# Substitutions in a minibinder against a DUF4376 domain-containing protein

The target was a DUF4376 domain-containing protein from Pseudomonadota.

Target sequence: MNIDWSGMITAEHKAEQARKALIASIAARRWQAETGGIDVAGMHIETDDRSKALITGSAIKAMRSAAYTLNWKTPEGFIQIPAEQVLAMADAVSDHVQACFNREAELLEALEAGTFTPDMLEEGWPNEPVHESTPS

Starting binder sequence: SKEEDKEMLEKAKKQLENFKNQREIIEVARKKFEEDVKKRGLNSPEAQKFIKELKEAEEELLELEKEIEELIEKAEEALEEQ

Predicted structure:
């Protein structure tokens, strides 16, 4: 009796779904790192989409006026941030986002090259803050 | 031949193991992602899109695993009868 192995060949054709899932996992990890916030000059800056939009809009105003100040909410209250520092914050946020996408590109290259490992999802992201549960 | 079928059975078992390993990687990544989104309160359309994509991939891999498991079971029965 001949065994019909056509199911295995079909499964191999469908294996592209597993690859798409790994790509999605890498993108999700990049989004987590991208939106995880950064520290600039001792100040924590949120990097979610709303915070990025606020900082970008403030940077535009700061470029138009050296006297511009941003009223910035912190856990301890509001502080005023001068135009030069607003521009530095915008640069830092932009650099952080670019570094997250650069790491995503590196992992996608590793996946294509067959050198990707699961540990890479947790490594090499920019500004990986020390979590209370992780470093202690 | 019987020897060729035994070789194909071993290949099918390796393929099943690979699918299970990949599904486990995706499941761990999805659970960590869901925990982070919940902890940070970032329940956004982007976060939900990632969760949906990962869940769909897990389901598709599980379907492939079931197909290969059935093939392995039938092949083992056939080889025992020879």
């Amino acid at each position: 009796m001949n065994i019909d192995w056509s199911g295995m060949i079909t499964a191999e054709h469908k294996a592209e779904q597993a690859r798409k899932a790994l790509i999605a996992s890498i993108a999700a990890r990049r989004w987590q790192a991208e939106t995880g916030g950064i520290d600039v000059a001792g100040m924590h800056i949120e990097t979610d989409d709303r915070s990025k939009a606020l900082i970008t809009g403030s940077a535009i105003k700061a470029m138009r006026s050296a006297a511009y100040t941003l009223n910035w909410k912190t856990p301890e209250g509001f502080i005023q941030i001068p135009a030069e520092q607003v521009l530095a914050m915008a640069d830092a946020v932009s650099d952080h986002v670019q570094a997250c996408f650069n790491r995503e590109a590196e992992l996608l290259e590793a996946l294509e090259a067959g050198t990707f490992t699961p540990d890479m999802l947790e490594e090499g992201w920019p500004n990986e803050p020390v979590h209370e549960s992780t470093p202690s | 031949s019987k020897e060729e079928d035994k070789e194909m059975l071993e290949k099918a078992k390796k393929q099943l193991e690979n699918f299970k390993n990949q599904r486990e990687i995706i499941e761990v990544a999805r659970k960590k992602f869901e925990e982070d989104v919940k902890k940070r309160g970032l329940n956004s359309p982007e976060a939900q899109k990632f969760i949906k994509e990962l869940k769909e991939a897990e389901e598709e891999l599980l379907e492939l695993e079931k197909e290969i498991e059935e093939l392995i079971e039938k092949a083992e029965e056939a080889l025992e009868e020879q």

All structures and binding outcomes described here were computed, and none was measured in an experiment.

## Trial 1: K11D/R40Q/I68S

The starting design served as the parent, the best design so far. Its Lys11 (first helix) touched target Met8, Arg40 (same helix) hydrogen-bonded to target Thr35, including its backbone, and Ile68 (second helix) packed against target Met8 and Ala11.

K11D/R40Q/I68S was a poorer predicted binder. Asp11 only grazed Met8, Gln40 and Ser68 made no lasting contact, and binder Glu67 lost its salt bridge to target Lys14. The shorter side chains probably lacked reach, although their individual effects could not be separated.

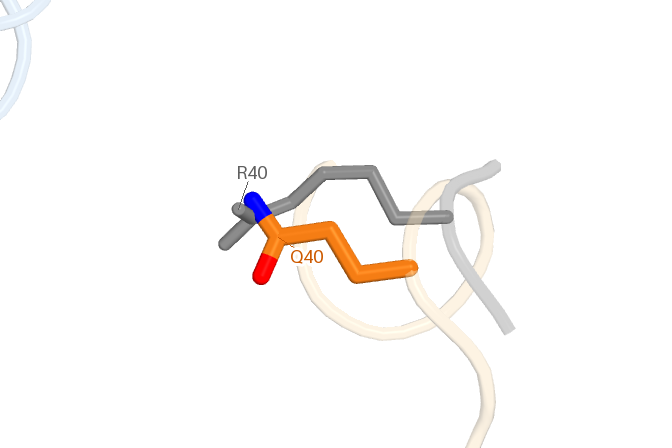
R40Q, with the old binder overlaid on the new pose and no target residue near enough to draw; close-ups show old side chains in gray, new ones in orange and target residues in blue. Throughout, dashed lines are the polar contacts of just the one model drawn; only those that persist from model to model count as bonds in the text.

## Trial 2: F50M

Phe50, in the binder's second helix, lay against target Ala27, Ala28 and Trp31. Replacing it with methionine gave a poorer predicted binder.

Met50 retained only Trp31, and binder Asp36 and Glu46 stopped packing against target Gln32 and Trp31, respectively. Alanines leave room on a helix surface for a broad ring, and a narrow, flexible chain probably could not cover the same area.

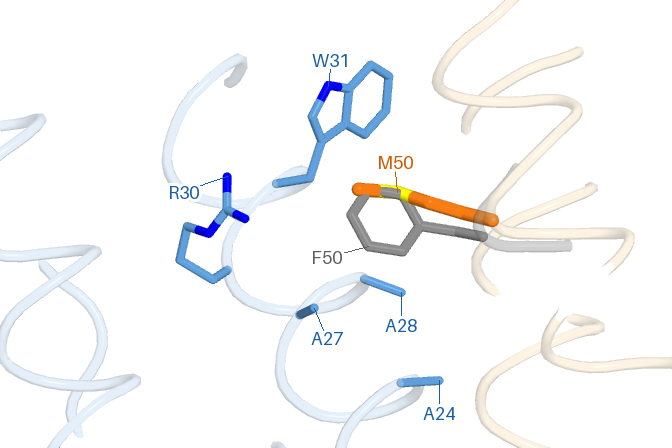
F50M beside target Ala24, Ala27, Ala28, Arg30 and Trp31.

## Trial 3: L79V

Leu79, near the binder's C-terminus, rested on target Ile3. With valine in its place, predicted binding was essentially unchanged, and the parent was kept.

Val79 scarcely reached Ile3. This peripheral contact apparently mattered little, perhaps because binder Asp5, Ala75 and Ala78 also packed against that residue.

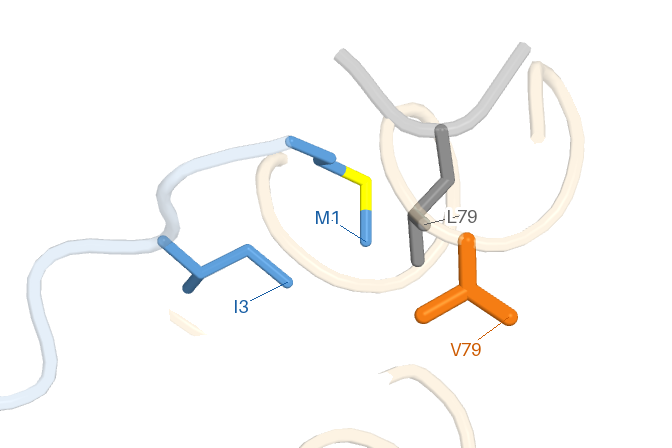
L79V beside target Met1 and Ile3.

## Trial 4: A29L

Ala29, in the binder's first helix, made only glancing contact with target Ser25 and Leu121. The leucine variant was a poorer predicted binder.

Leu29 did pack against Ser25, so the contacts alone did not explain the result. A bulky hydrophobic group may have fitted awkwardly against this small polar residue.

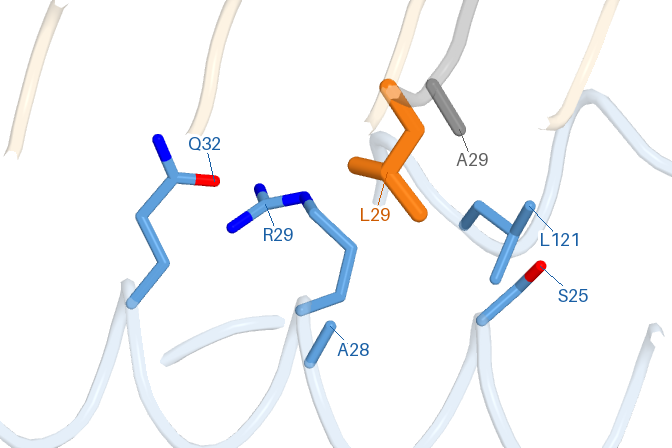
A29L among target Ser25, Ala28, Arg29, Gln32 and Leu121.

## Trial 5: M8Y/R40H/A78V

These substitutions reached both ends of the interface. Binder Met8 packed against the target's Trp5 and Met8, and binder Ala78 against target Ile3, while Arg40 hydrogen-bonded to target Thr35.

The combination was a much poorer predicted binder. No reliable complex emerged, so new contacts could not be assigned. Crowding by tyrosine or valine and the shorter reach of histidine were all possible causes.

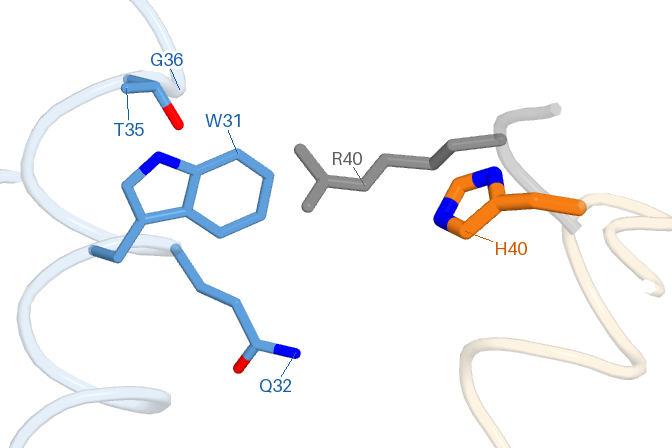
R40H with target Trp31, Gln32, Thr35 and Gly36.

## Trial 6: F33Y/R40E/F50L

Phe33, in the binder's first helix, packed against target Ala28, Trp31 and Gln32. Phe50 shared Ala28 and Trp31 and also covered Ala27, while Arg40 bonded to target Thr35.

Changing all three produced a far poorer predicted binder. Tyr33 kept Ala28 and Gln32 but lost Trp31, Leu50 shifted to target Ala24, and Glu40, which cannot donate hydrogen bonds as arginine does, found no stable partner. The loss of packing around Trp31 plausibly contributed, but no substitution could be singled out.

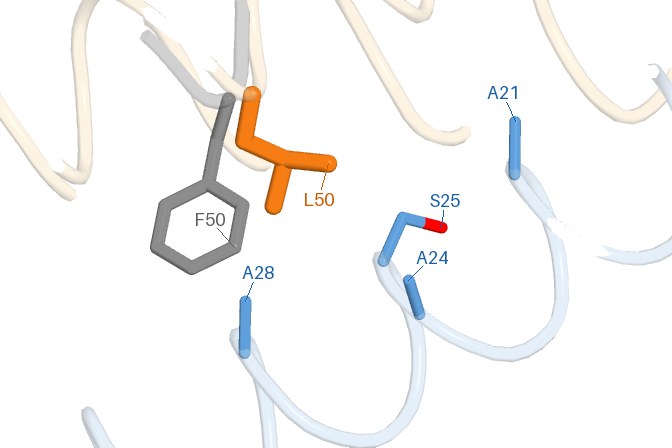
F50L near target Ala21, Ala24, Ser25 and Ala28, with the old binder overlaid on the new pose.

## Trial 7: R40H/A47M/L61A

Alongside the replacement of Arg40, the partner of target Thr35, this trial altered two residues in the binder's second helix. Ala47 sat against target Trp31, and Leu61 against target Ala18.

The variant was a much poorer predicted binder and could not be placed on the target with confidence. Methionine may have crowded Trp31, and alanine may have left a gap over Ala18. R40H was shared with trial 5, which cast suspicion on it without isolating its effect.

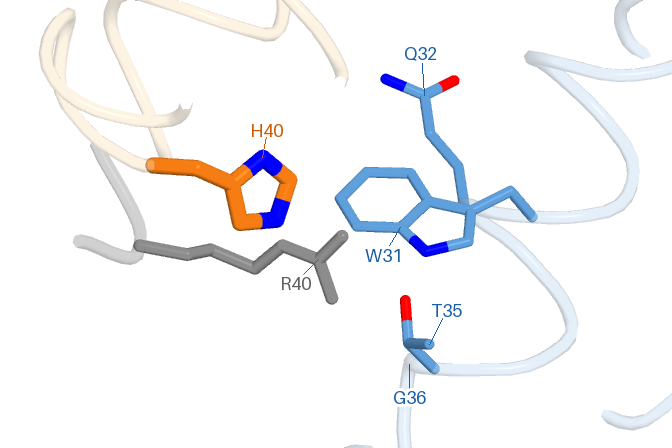
R40H shown with target Trp31, Gln32, Thr35 and Gly36.

## Trial 8: I26V/K32S/E67L

Binder Ile26, in the first helix, packed against target Ala21. Lys32 in that helix and Glu67 in the second formed salt bridges with target Glu122 and Lys14, respectively.

I26V/K32S/E67L was a better predicted binder and became the parent. Val26 still covered Ala21, Ser32 brushed target Gln32, and Leu67 packed against target Thr10 and Ala11. Binder Phe19, Ile25 and Ala29 gained contacts with target Ala18, Leu22 and Ser25, respectively, although some packing was lost elsewhere. Exposed salt bridges often contribute little because water competes for the charges, so the new packing may have outweighed them. The credit belonged to the set as a whole.

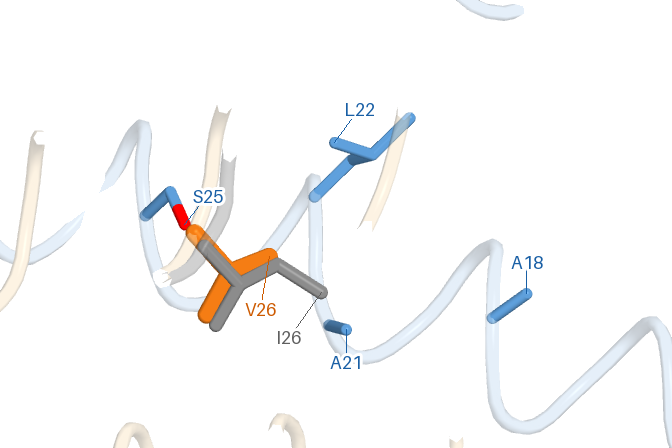
I26V among target Ala18, Ala21, Leu22 and Ser25.

## Trial 9: F50Q/L64M/L71F

All three positions lay along the binder's second helix. Phe50 covered target Ala27, Ala28 and Trp31, Leu64 met target Ala11 and Lys14, and Leu71 met target Gly7 and Met8.

The result was a far poorer predicted binder, with no dependable binding arrangement. A polar glutamine on the hydrophobic patch was a likely contributor, given trial 2, but the other substitutions could also have disturbed the fit.

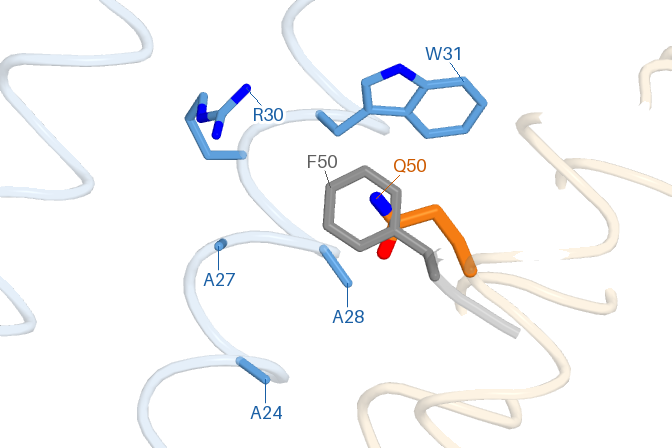
F50Q with target Ala24, Ala27, Ala28, Arg30 and Trp31.

## Trial 10: E60D

Glu60, midway along the binder's second helix, lay only just in contact with target Gln17. Shortening it to aspartate made neither a better nor a poorer predicted binder, and the parent stayed.

Asp60 packed against Gln17, while binder Ala29 and Arg40 lost packing against target Ser25 and Thr35. The charge was preserved, and the small gains and losses may have cancelled.

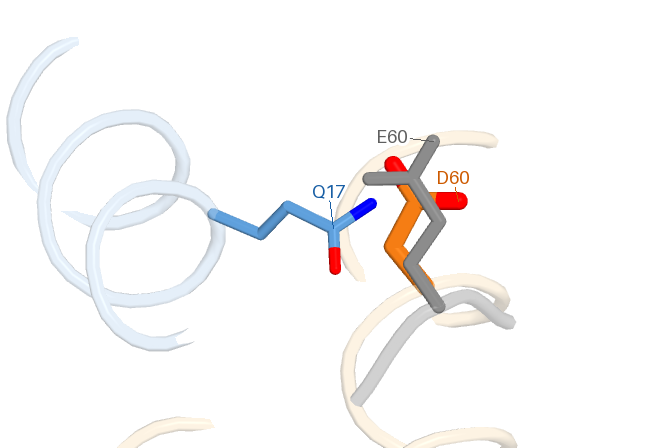
E60D beside target Gln17.

## Trial 11: Q22M/F50L/A75Q

Binder Gln22, in the first helix, touched target Leu22. In the second helix, Phe50 lay on target Ala27, Ala28 and Trp31, and Ala75 nestled against target Ile3 and Trp5.

Together, the substitutions gave a much poorer predicted binder. Met22 added target Ala18, but Leu50 lost Trp31, Gln75 lost Trp5, and binder Asp5 no longer hydrogen-bonded to Trp5. Weakened contact with both tryptophans probably outweighed the extra packing.

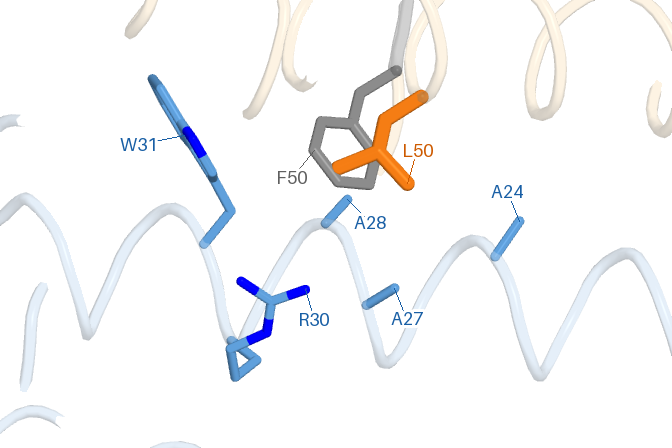
F50L beside target Ala24, Ala27, Ala28, Arg30 and Trp31.

## Trial 12: F33N

The ring of binder Phe33 spanned target Ala28, Trp31 and Gln32. Asparagine at this position made a poorer predicted binder.

Asn33 reached only Ala28, and binder Glu46 lost a hydrogen bond to Trp31. New hydrogen bonds from binder Ser32 to target Gln32 did not compensate. A small polar amide presumably could not shield the tryptophan as phenylalanine had.

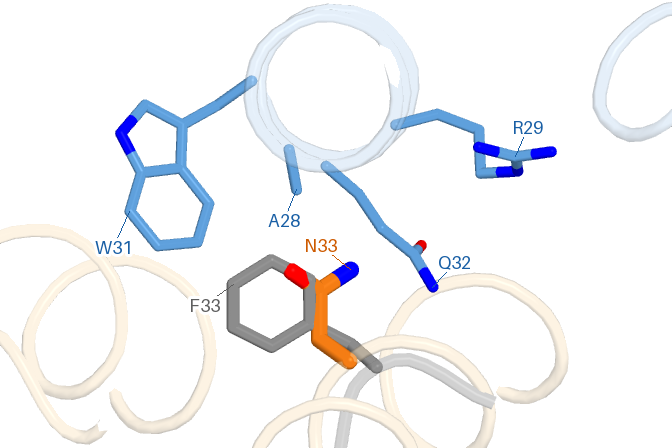
F33N among target Ala28, Arg29, Trp31 and Gln32.

## Trial 13: D5Q/A12F/V26M

In the binder's first helix, Asp5 touched target Ile3 and hydrogen-bonded to target Trp5. Ala12 packed against target Met8, and Val26 against target Ala21.

This variant was a far poorer predicted binder. Gln5 packed against Ile3 and Trp5 without the hydrogen bond, Phe12 added Trp5, and Met26 added target Leu22, while binder Ala75 lost Trp5. The missing bond or crowding by larger side chains may have been responsible; extra contacts alone were evidently not enough.

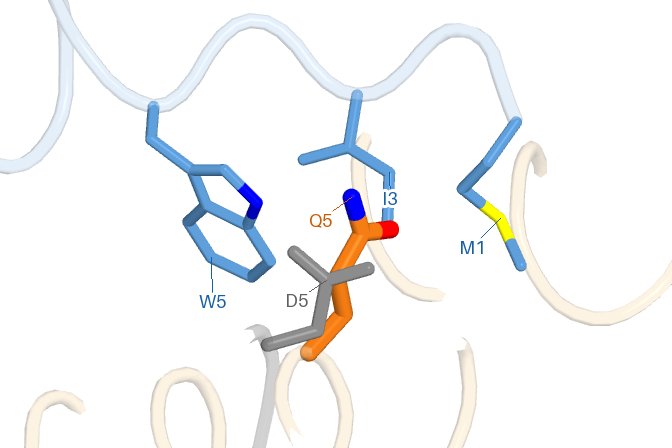
D5Q beside target Met1, Ile3 and Trp5.

## Trial 14: A57G

Ala57, in the binder's second helix, packed its methyl group against target Ala21. Removing that group yielded a better predicted binder, and A57G was carried into the parent.

Gly57 hardly touched Ala21, and binder Phe19 lost target Ala18. These contacts did not account for the gain, and glycine usually destabilizes a helix. The extra room might have let the helices settle more comfortably.

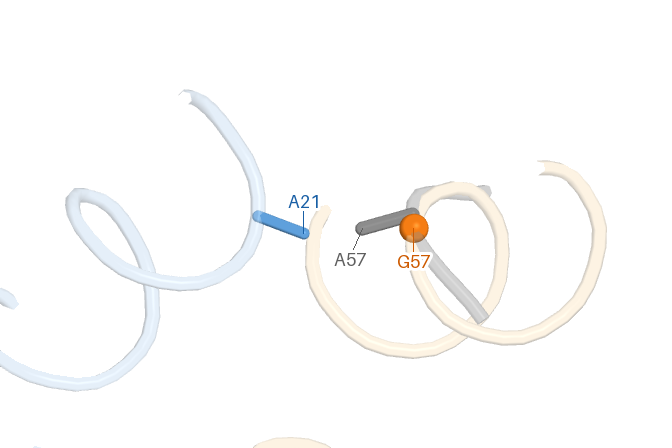
A57G opposite target Ala21.

## Trial 15: L64A

Binder Leu64 lay against target Ala11 and Lys14. The alanine variant was a comparable predicted binder and did not replace the parent.

Ala64 kept Lys14, binder Phe19 picked up Ala11, and binder Glu63 formed a salt bridge with Lys14. Other residues thus appeared to make up for the missing bulk.

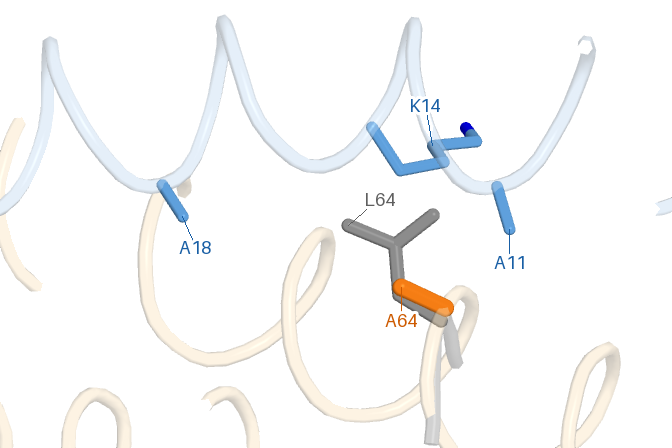
L64A near target Ala11, Lys14 and Ala18.

## Trial 16: Q15K/Q22L/F50V

Gln15 and Gln22, in the binder's first helix, touched target Met8 and Leu22, respectively, while Phe50 covered target Ala27, Ala28 and Trp31.

The three substitutions made a much poorer predicted binder. Lys15 added a salt bridge to target Glu12, and Leu22 of the binder added target Ala18, but Val50 held only Ala28. Binder Glu46 and Ala47 also lost Trp31, although Val37 gained it. Disruption around the tryptophan was the likeliest cause, consistent with the other replacements of Phe50.

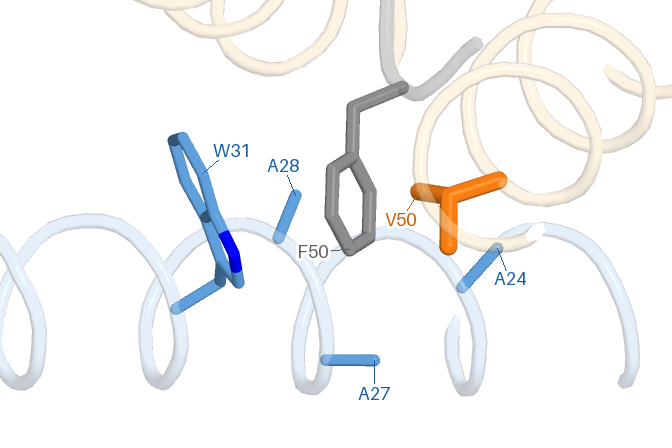
F50V beside target Ala24, Ala27, Ala28 and Trp31.

## Trial 17: L64D

Binder Leu64, which packed against target Ala11 and Lys14, was changed to aspartate. The variant was a poorer predicted binder.

Asp64 merely skimmed target Gln17 and formed no salt bridge with Lys14, while binder Phe19 and Gln22 shifted partners. Since alanine had been tolerated, the cost probably came from an unpaired charge or aspartate's low helix propensity rather than from reduced size.

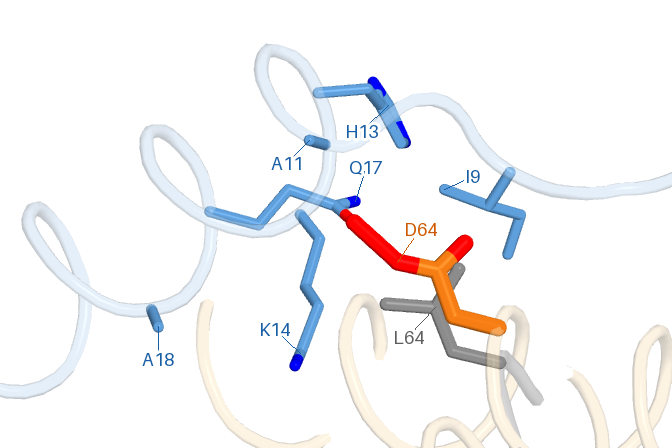
L64D near target Ala11, Lys14, Gln17 and Ala18.

## The final design and the target's preferences

The best design carried I26V/K32S/A57G/E67L. It was a far better predicted binder than the starting design, with a confidently modelled interface.

Final binder sequence: SKEEDKEMLEKAKKQLENFKNQREIVEVARKSFEEDVKKRGLNSPEAQKFIKELKEGEEELLELEKLIEELIEKAEEALEEQ

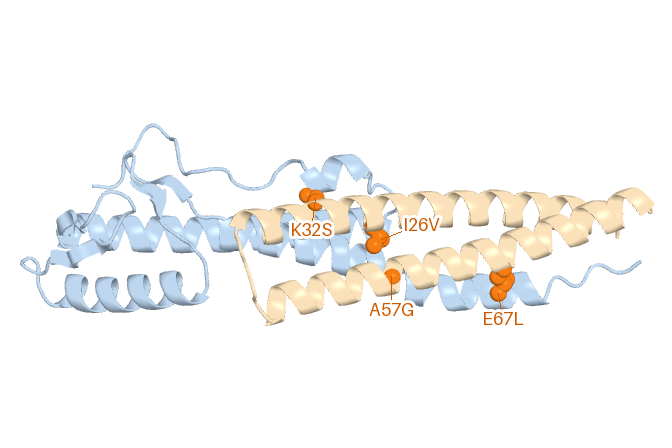
The final complex, with the target in pale blue, the binder in pale orange and side chains that differ from the start as orange spheres.

The predictions most clearly favored phenylalanine at binder positions 33 and 50, covering target Trp31 and Ala28. Each gave a poorer predicted binder when replaced alone. They also favored keeping Arg40 bonded to target Thr35, and Asp5, Met8 and Ala75 around target Trp5, although that evidence came only from combined substitutions.

Opposite target Ala21 and Ser25, the predictions favored small side chains: glycine at binder position 57 and alanine at 29. Val26, Ser32 and the hydrophobic Leu67, which finally rested on target Gly7, were favored as a group, despite the loss of the original salt bridges. Binder position 64 accepted leucine or alanine, position 60 either acidic residue, and position 79 leucine or valine.

The predictions argued against stripping aromatic cover from target Trp31, placing aspartate at binder position 64, and enlarging side chains merely to add contacts.